Biochemist: How does a small protein cover a surface that mixes oily side chains with charged ones, when burying a charge means stripping away its water? Our target is a Schlafen AlbA-2 domain-containing protein from Bacteroidota, possibly just one domain of it.

Target sequence: MKLTEQDIKSIAQSGEGYNAEFKISVPSKVRELAGEVCAFANAAGGVVLLGVDDNNEIKGIEISSSKRSAIQNALTGLNPHLYCPFYFVEVGGKQVGVIDVPSGLQKPYTVSGAIYIRQGANSQKITSVGQMRDFFQQSGRIYFDEGSCNEFSIENDFDIGFF

Starting minibinder, 82 residues: SNEIKRLRIRLRFKDGKVFEFVVENKKEDELINLALIRILQHMYANGVYSLSDVTIEGKLDDPEIPEEGERIMRRVIEKLKQ

Here is the predicted structure of the unmutated complex.
Amino acid sequence: MKLTEQDIKSIAQSGEGYNAEFKISVPSKVRELAGEVCAFANAAGGVVLLGVDDNNEIKGIEISSSKRSAIQNALTGLNPHLYCPFYFVEVGGKQVGVIDVPSGLQKPYTVSGAIYIRQGANSQKITSVGQMRDFFQQSGRIYFDEGSCNEFSIENDFDIGFF
Amino acid sequence: SNEIKRLRIRLRFKDGKVFEFVVENKKEDELINLALIRILQHMYANGVYSLSDVTIEGKLDDPEIPEEGERIMRRVIEKLKQ
């Protein structure tokens, strides 16, 4: 389940891509990590490595307990909820943070009311209805939200005259 | 506060299926965006690709101004038509 030291070395050597995002440090806006996680969840899954630089070098990272909590809290903003393991792996005497993101079974996932998607090695926020339609048309299996499926009753219906 | 507490949305499709969901505790722009996402999600999951095949209703649970729910829903519908 957890990535091994060798897995992390292999991922770093391959570089960032559709399924991998590297951060040398925790972003000052921790919510940016939630957007990255959201994009992976809406795609094929992926991993965020904390402590790997832009040259794919494993530099290691030390994250305070308060910052670890901030990351966990940001990840709880994913809607619907998706369990994304967050842990550390020692690589060559250096600690690497790992956020392991499965491909979500309840797509679409949102953070702060927005869908994020992967475009190459980048995560992109969807902001228009056209982009939303494109996302749904390209998705093979869209999770059907079963929040409520009620037989329509004239006594209980509201109609506000759309069109 | 700047946040809209609860907007309840009901979708009725031509086959008689009805879906309800709530978007809540968001600033207006974020709330509208989430409503759009959920409406499209339900439409596409049910093979509905035209707004003429769905009736969309929306209401604030506790609006301070009676017209606010109607205004927000007009914005939602306007964006869906784009």

Structural biologist: All the structures and binding effects we discuss are computed, not measured.

Biochemist: Binder I37, in the first helix, rests against target I115 and M132. Rate I to R at position 37 as positive, negative or null for affinity.

Structural biologist: Strongly negative, most likely. No reliable bound arrangement emerges. Arginine probably brings a charge into a greasy patch that cannot compensate for its lost water.

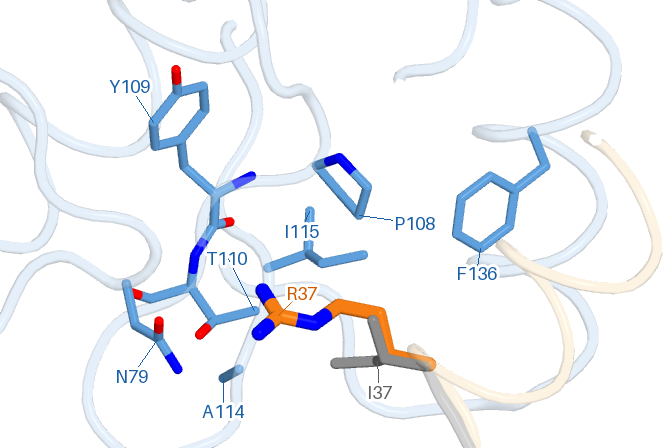
I to R at position 37, overlaid on the earlier pose near target I115 and F136, with the old side chain gray, the new orange and target residues blue. Each close-up shows one of several predicted models, with close polar atoms joined by dashes; the discussion ignores those that don't recur across predictions.

Biochemist: Binder L36 touches target V129. Does L to F at position 36 reduce affinity?

Structural biologist: Yes, predicted affinity falls sharply, and the candidate cannot be placed with confidence. Phenylalanine is still hydrophobic, so its larger, rigid ring may be the problem.

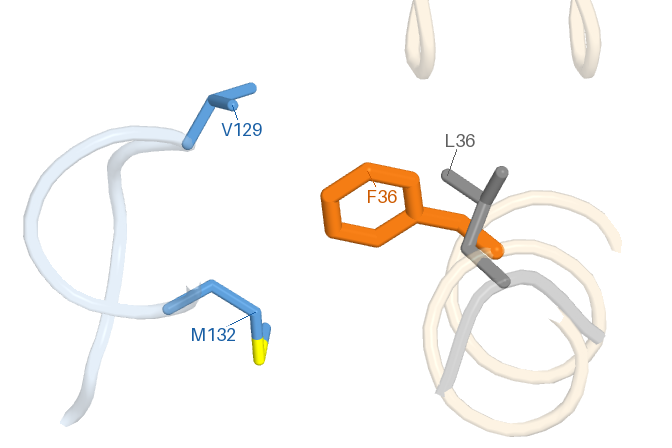
L to F at position 36, beside target V129 and M132.

Biochemist: Further along that helix, Q41 lies against target P108 and F136. Predict the consequence of Q to A at position 41 for engagement.

Structural biologist: Probably no change. The binder shifts, alanine meets target F136 and F144, and binder H42 also reaches F144. These contacts may offset the loss of glutamine, but the replacement is not kept.

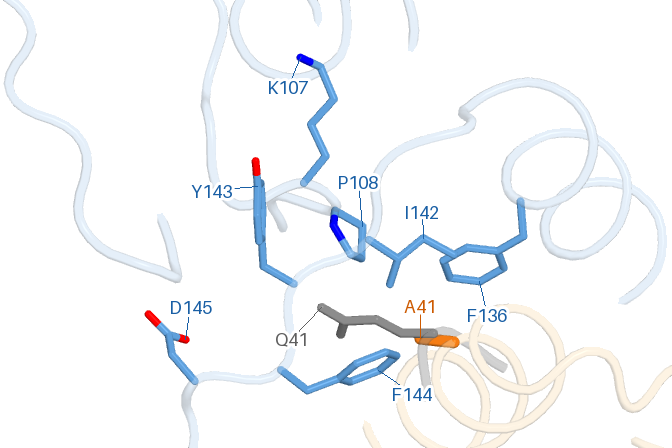
Q to A at position 41, near target P108, F136 and F144.

Biochemist: In the binder's second helix, the backbone of L80 hydrogen-bonds to target R133. With L to R at position 80, does it hold on as well as before?

Structural biologist: No, it is predicted to hold on less well, and its placement becomes uncertain. Arginine has the same backbone, so I suspect its positive side chain repels target R133.

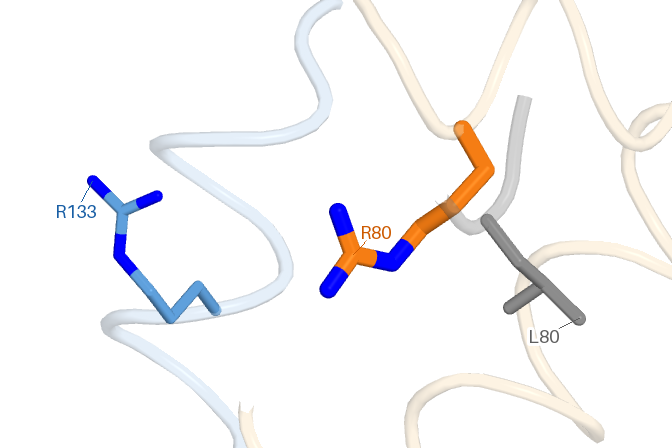
L to R at position 80, beside target R133.

Biochemist: Binder L40 nestles against target M132, R133 and F136. How would you rate L to E at position 40?

Structural biologist: Very negative, most likely, with no convincing complex. Although glutamate could in principle pair with that arginine, it probably ends up buried beside methionine and phenylalanine, where leucine is more at home.

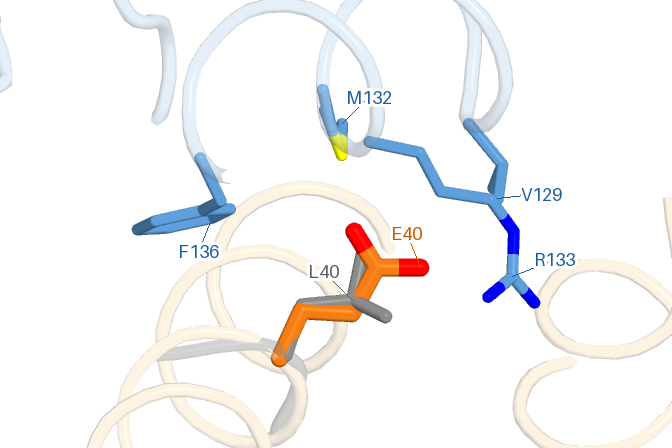
L to E at position 40, overlaid on the earlier pose among target M132, R133 and F136.

Biochemist: Binder I4 sits in a loop without lasting target contact. Does I to P at position 4 reduce affinity?

Structural biologist: No, predicted affinity increases, and this becomes the working design. The binder shifts, bringing its K27 near target R31, but two positive charges hardly explain a gain. Proline might help by restricting the loop's backbone.

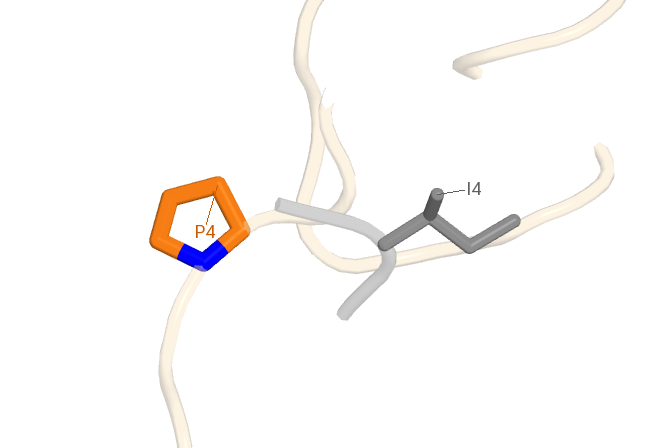
I to P at position 4, with the old binder overlaid on the new pose and no target residue close enough to draw.

Biochemist: On the binder's strands, R12 grazes target I154, and E57 now leans on target F163. What do R to K at position 12 and E to I at position 57 together do to engagement?

Structural biologist: Probably much weaker engagement. There is no dependable pose to interpret, and I cannot separate the two replacements. Neither is carried forward.

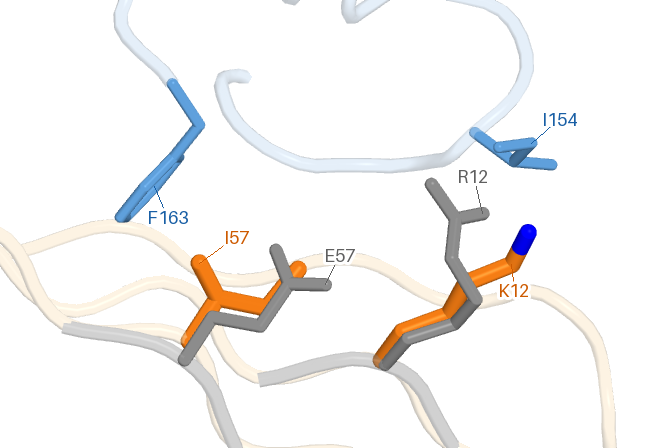
R to K at position 12 and E to I at position 57, overlaid on the earlier pose near target I154 and F163.

Biochemist: Binder E20, on the second strand, touches target F162, while binder Y44, on the first helix, meets target R133, F136 and Q137. Does the hold survive E to Q at position 20 with Y to R at position 44?

Structural biologist: No, the modelled hold is far weaker, with no clear docking arrangement. Trading an aromatic ring for a positive charge beside target R133 looks costly, though either replacement could be responsible.

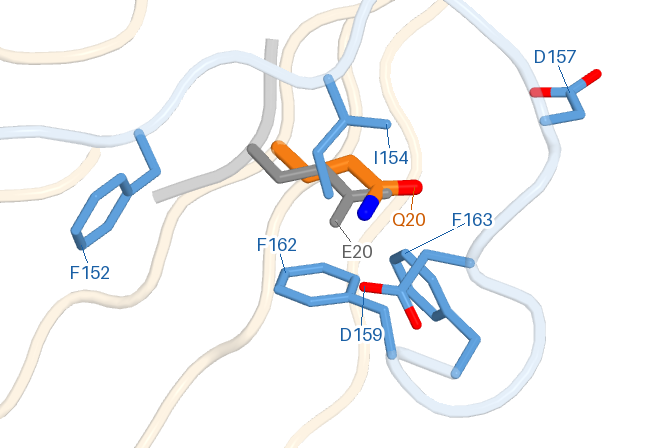
E to Q at position 20, near target D157, D159 and F162.

Biochemist: Binder I65 is a loop residue with no consistent target contact. Is I to L at position 65 positive, negative or null?

Structural biologist: Null, most likely. Leucine makes no steady contact either. Binder K59 trades target F163 for F162, hydrogen-bonding to its backbone, and the K27 approach to target R31 disappears, without apparent net benefit. The working design keeps isoleucine.

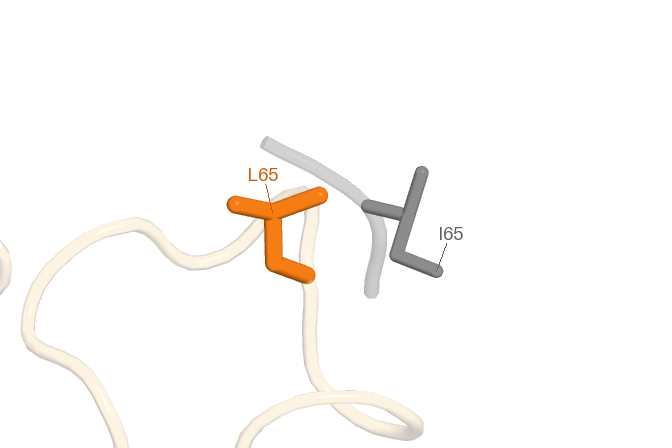
I to L at position 65, with no target residue close enough to draw.

Biochemist: Binder Q41 now contacts target P108, F136 and Y143. Does Q to R at position 41 reduce affinity?

Structural biologist: Yes, computed affinity decreases. Arginine keeps target P108 and F136 but exchanges Y143 for F144, and binder K27 moves away from target R31. Since alanine is tolerated in the starting design, added bulk or charge seems a likelier cause than losing the amide.

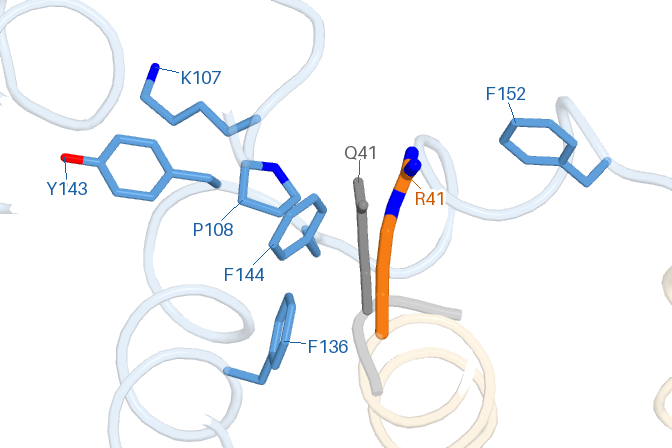
Q to R at position 41, near target P108, F136, Y143 and F144.

Biochemist: Binder E20 rests on target F162, and K79, in the second helix, skims target V129. Predict the consequence of E to K at position 20 with K to L at position 79.

Structural biologist: Probably stronger engagement, and both join the working design. K20 keeps target F162 and forms a salt bridge with D159. L79 still only skims target V129, while binder I37 gains target T110. Pairing opposite charges is an attractive explanation, but neither replacement is examined alone.

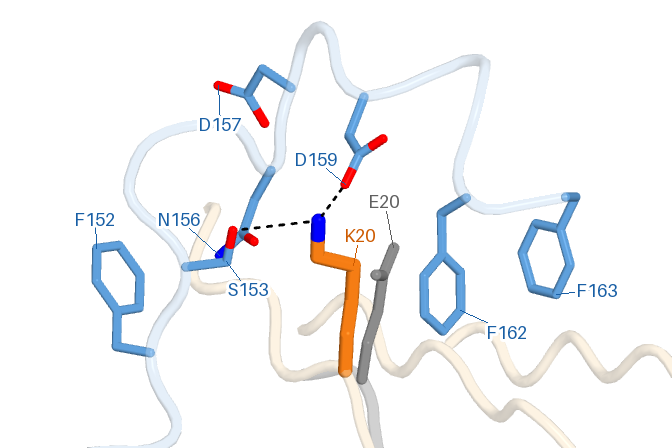
E to K at position 20, near target D157, D159 and F162.

Biochemist: In this updated design, L36 still touches target V129. With L to F at position 36, does it hold on as well?

Structural biologist: No, it is expected to hold on far less well. The ring meets target M132 instead, binder L40 loses target M132 and R133, and binder L34 loses target G113. The extra bulk seems to pry neighbouring contacts apart, consistent with the earlier phenylalanine candidate.

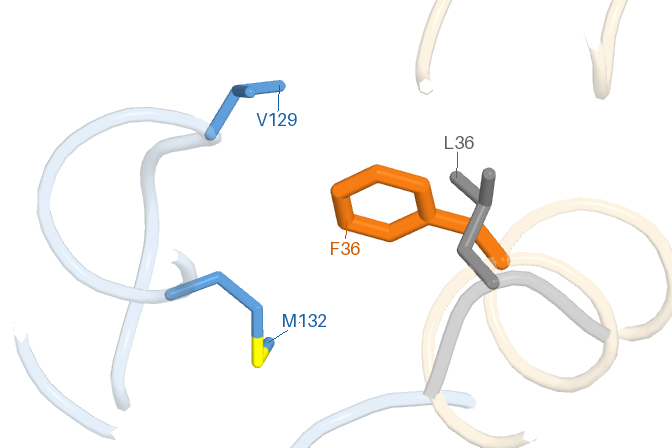
L to F at position 36, with target V129 and M132.

Biochemist: Binder N25, on the second strand, has no stable partner on the target. How do you rate N to L at position 25?

Structural biologist: Positive, most likely, and the working design adopts it. Leucine brushes target S112 and G113, while binder L34 loses that glycine. Such faint contacts do not really explain the gain.

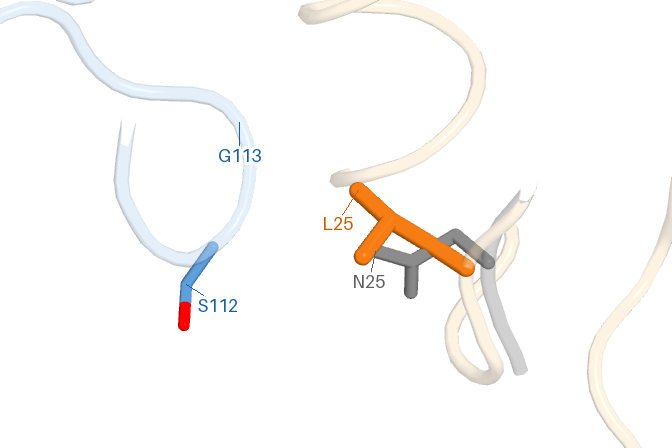
N to L at position 25, beside target S112 and G113.

Biochemist: Binder N33, in the first helix, sits against target G113. Does N to L at position 33 reduce affinity?

Structural biologist: Yes, predicted affinity drops steeply, leaving no trustworthy pose. In the starting design, this asparagine hydrogen-bonds to the glycine's backbone, so the spot may suit a compact polar group better than leucine.

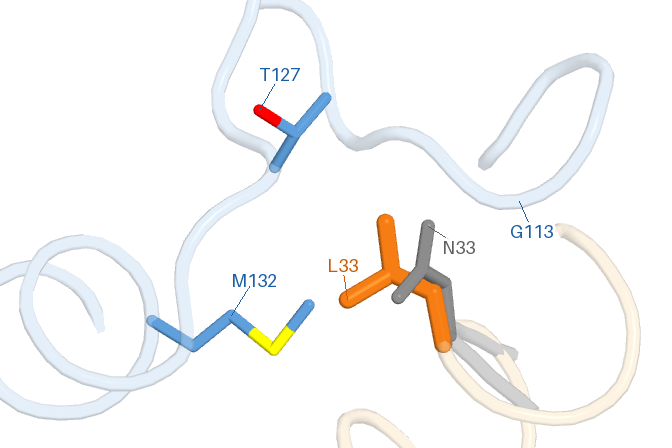
N to L at position 33, overlaid on the earlier pose near target G113, T127 and M132.

Biochemist: Binder I9, on the first strand, lightly contacts target F162 and F163. Binder R38, in the first helix, hydrogen-bonds to target N79 and to the backbones of N79 and P108. What follows from I to F at position 9 with R to K at position 38?

Structural biologist: Probably far weaker engagement. The binder shifts, F9 only grazes target F163, and K38 has no steady partner. Binder K17 and N33 lose target F152 and G113, respectively, and the salt bridge from binder K20 breaks. Lysine may be unable to reproduce arginine's branched hydrogen bonding, although the new ring could also contribute.

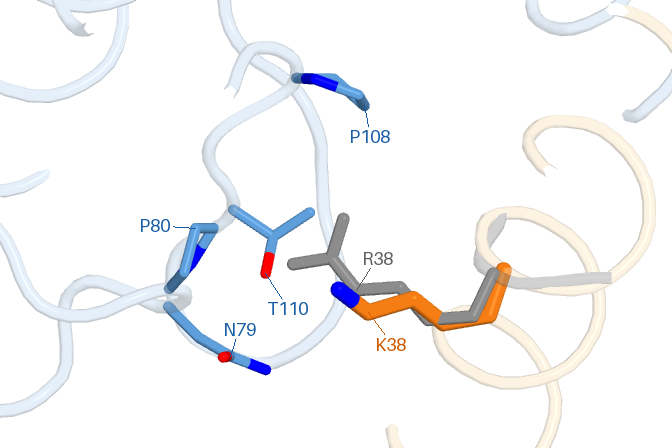
R to K at position 38, near target N79, P80, P108 and T110.

Biochemist: Binder E30, early in the first helix, forms a salt bridge with target R31 and touches S112. With E to Y at position 30, does it hold on as well?

Structural biologist: No, the predicted hold is weaker, so glutamate stays. Tyrosine still touches target S112 and hydrogen-bonds to R31, but a neutral partner probably cannot match the charge pair.

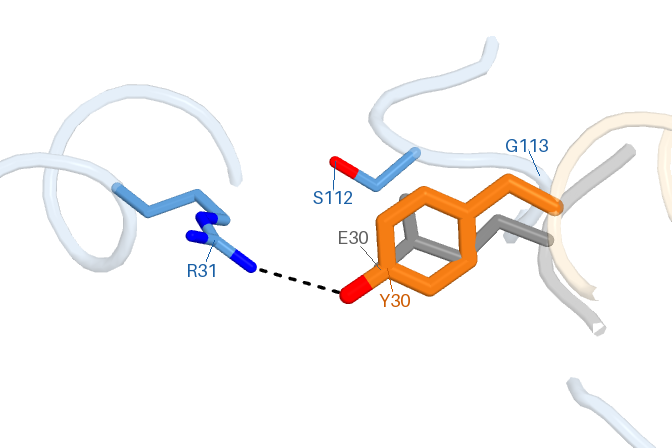
E to Y at position 30, beside target R31, S112 and G113.

Biochemist: Which design comes out best overall?

Structural biologist: The one carrying I to P at position 4, E to K at position 20, N to L at position 25 and K to L at position 79. It is predicted to bind far better than the start, with a confidently modelled interface.

Final sequence: SNEPKRLRIRLRFKDGKVFKFVVELKKEDELINLALIRILQHMYANGVYSLSDVTIEGKLDDPEIPEEGERIMRRVIELLKQ

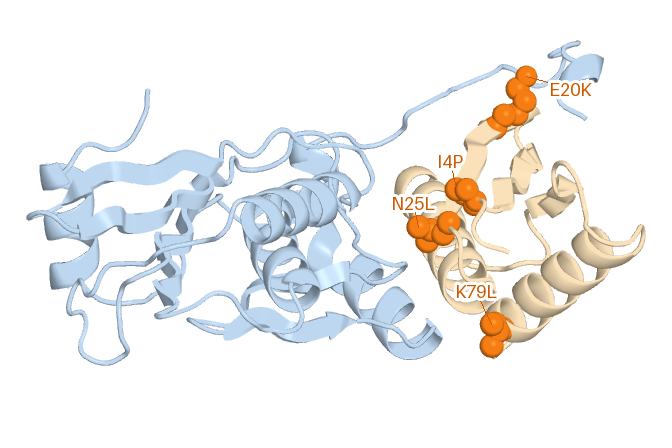
The final complex, with the target pale blue, the binder pale orange and side chains that differ from the start as orange spheres.

Biochemist: So what does this target want from a binder?

Structural biologist: The predictions favor a hydrophobic helix face, with binder L36, I37, L40 and Y44 covering target I115, V129, M132 and F136. Around it, they favor matched polar groups: binder E30 opposite target R31, a compact N33 against target G113, and R38 hydrogen-bonding to target N79 and P108. The binder's strands cover target F152, F162 and F163, and its K20 pairs with target D157 and D159 in the final model. The evidence for binder positions 20, 38, 44 and 79 comes from paired replacements, so it is less certain.

They also favor proline at binder position 4 and leucine at 25, for unclear reasons, and tolerate glutamine or alanine at 41. They argue against burying charge at 37 or 40, enlarging 36 to phenylalanine, putting leucine at 33, giving up the negative charge at 30, and placing arginine at 41 or 80.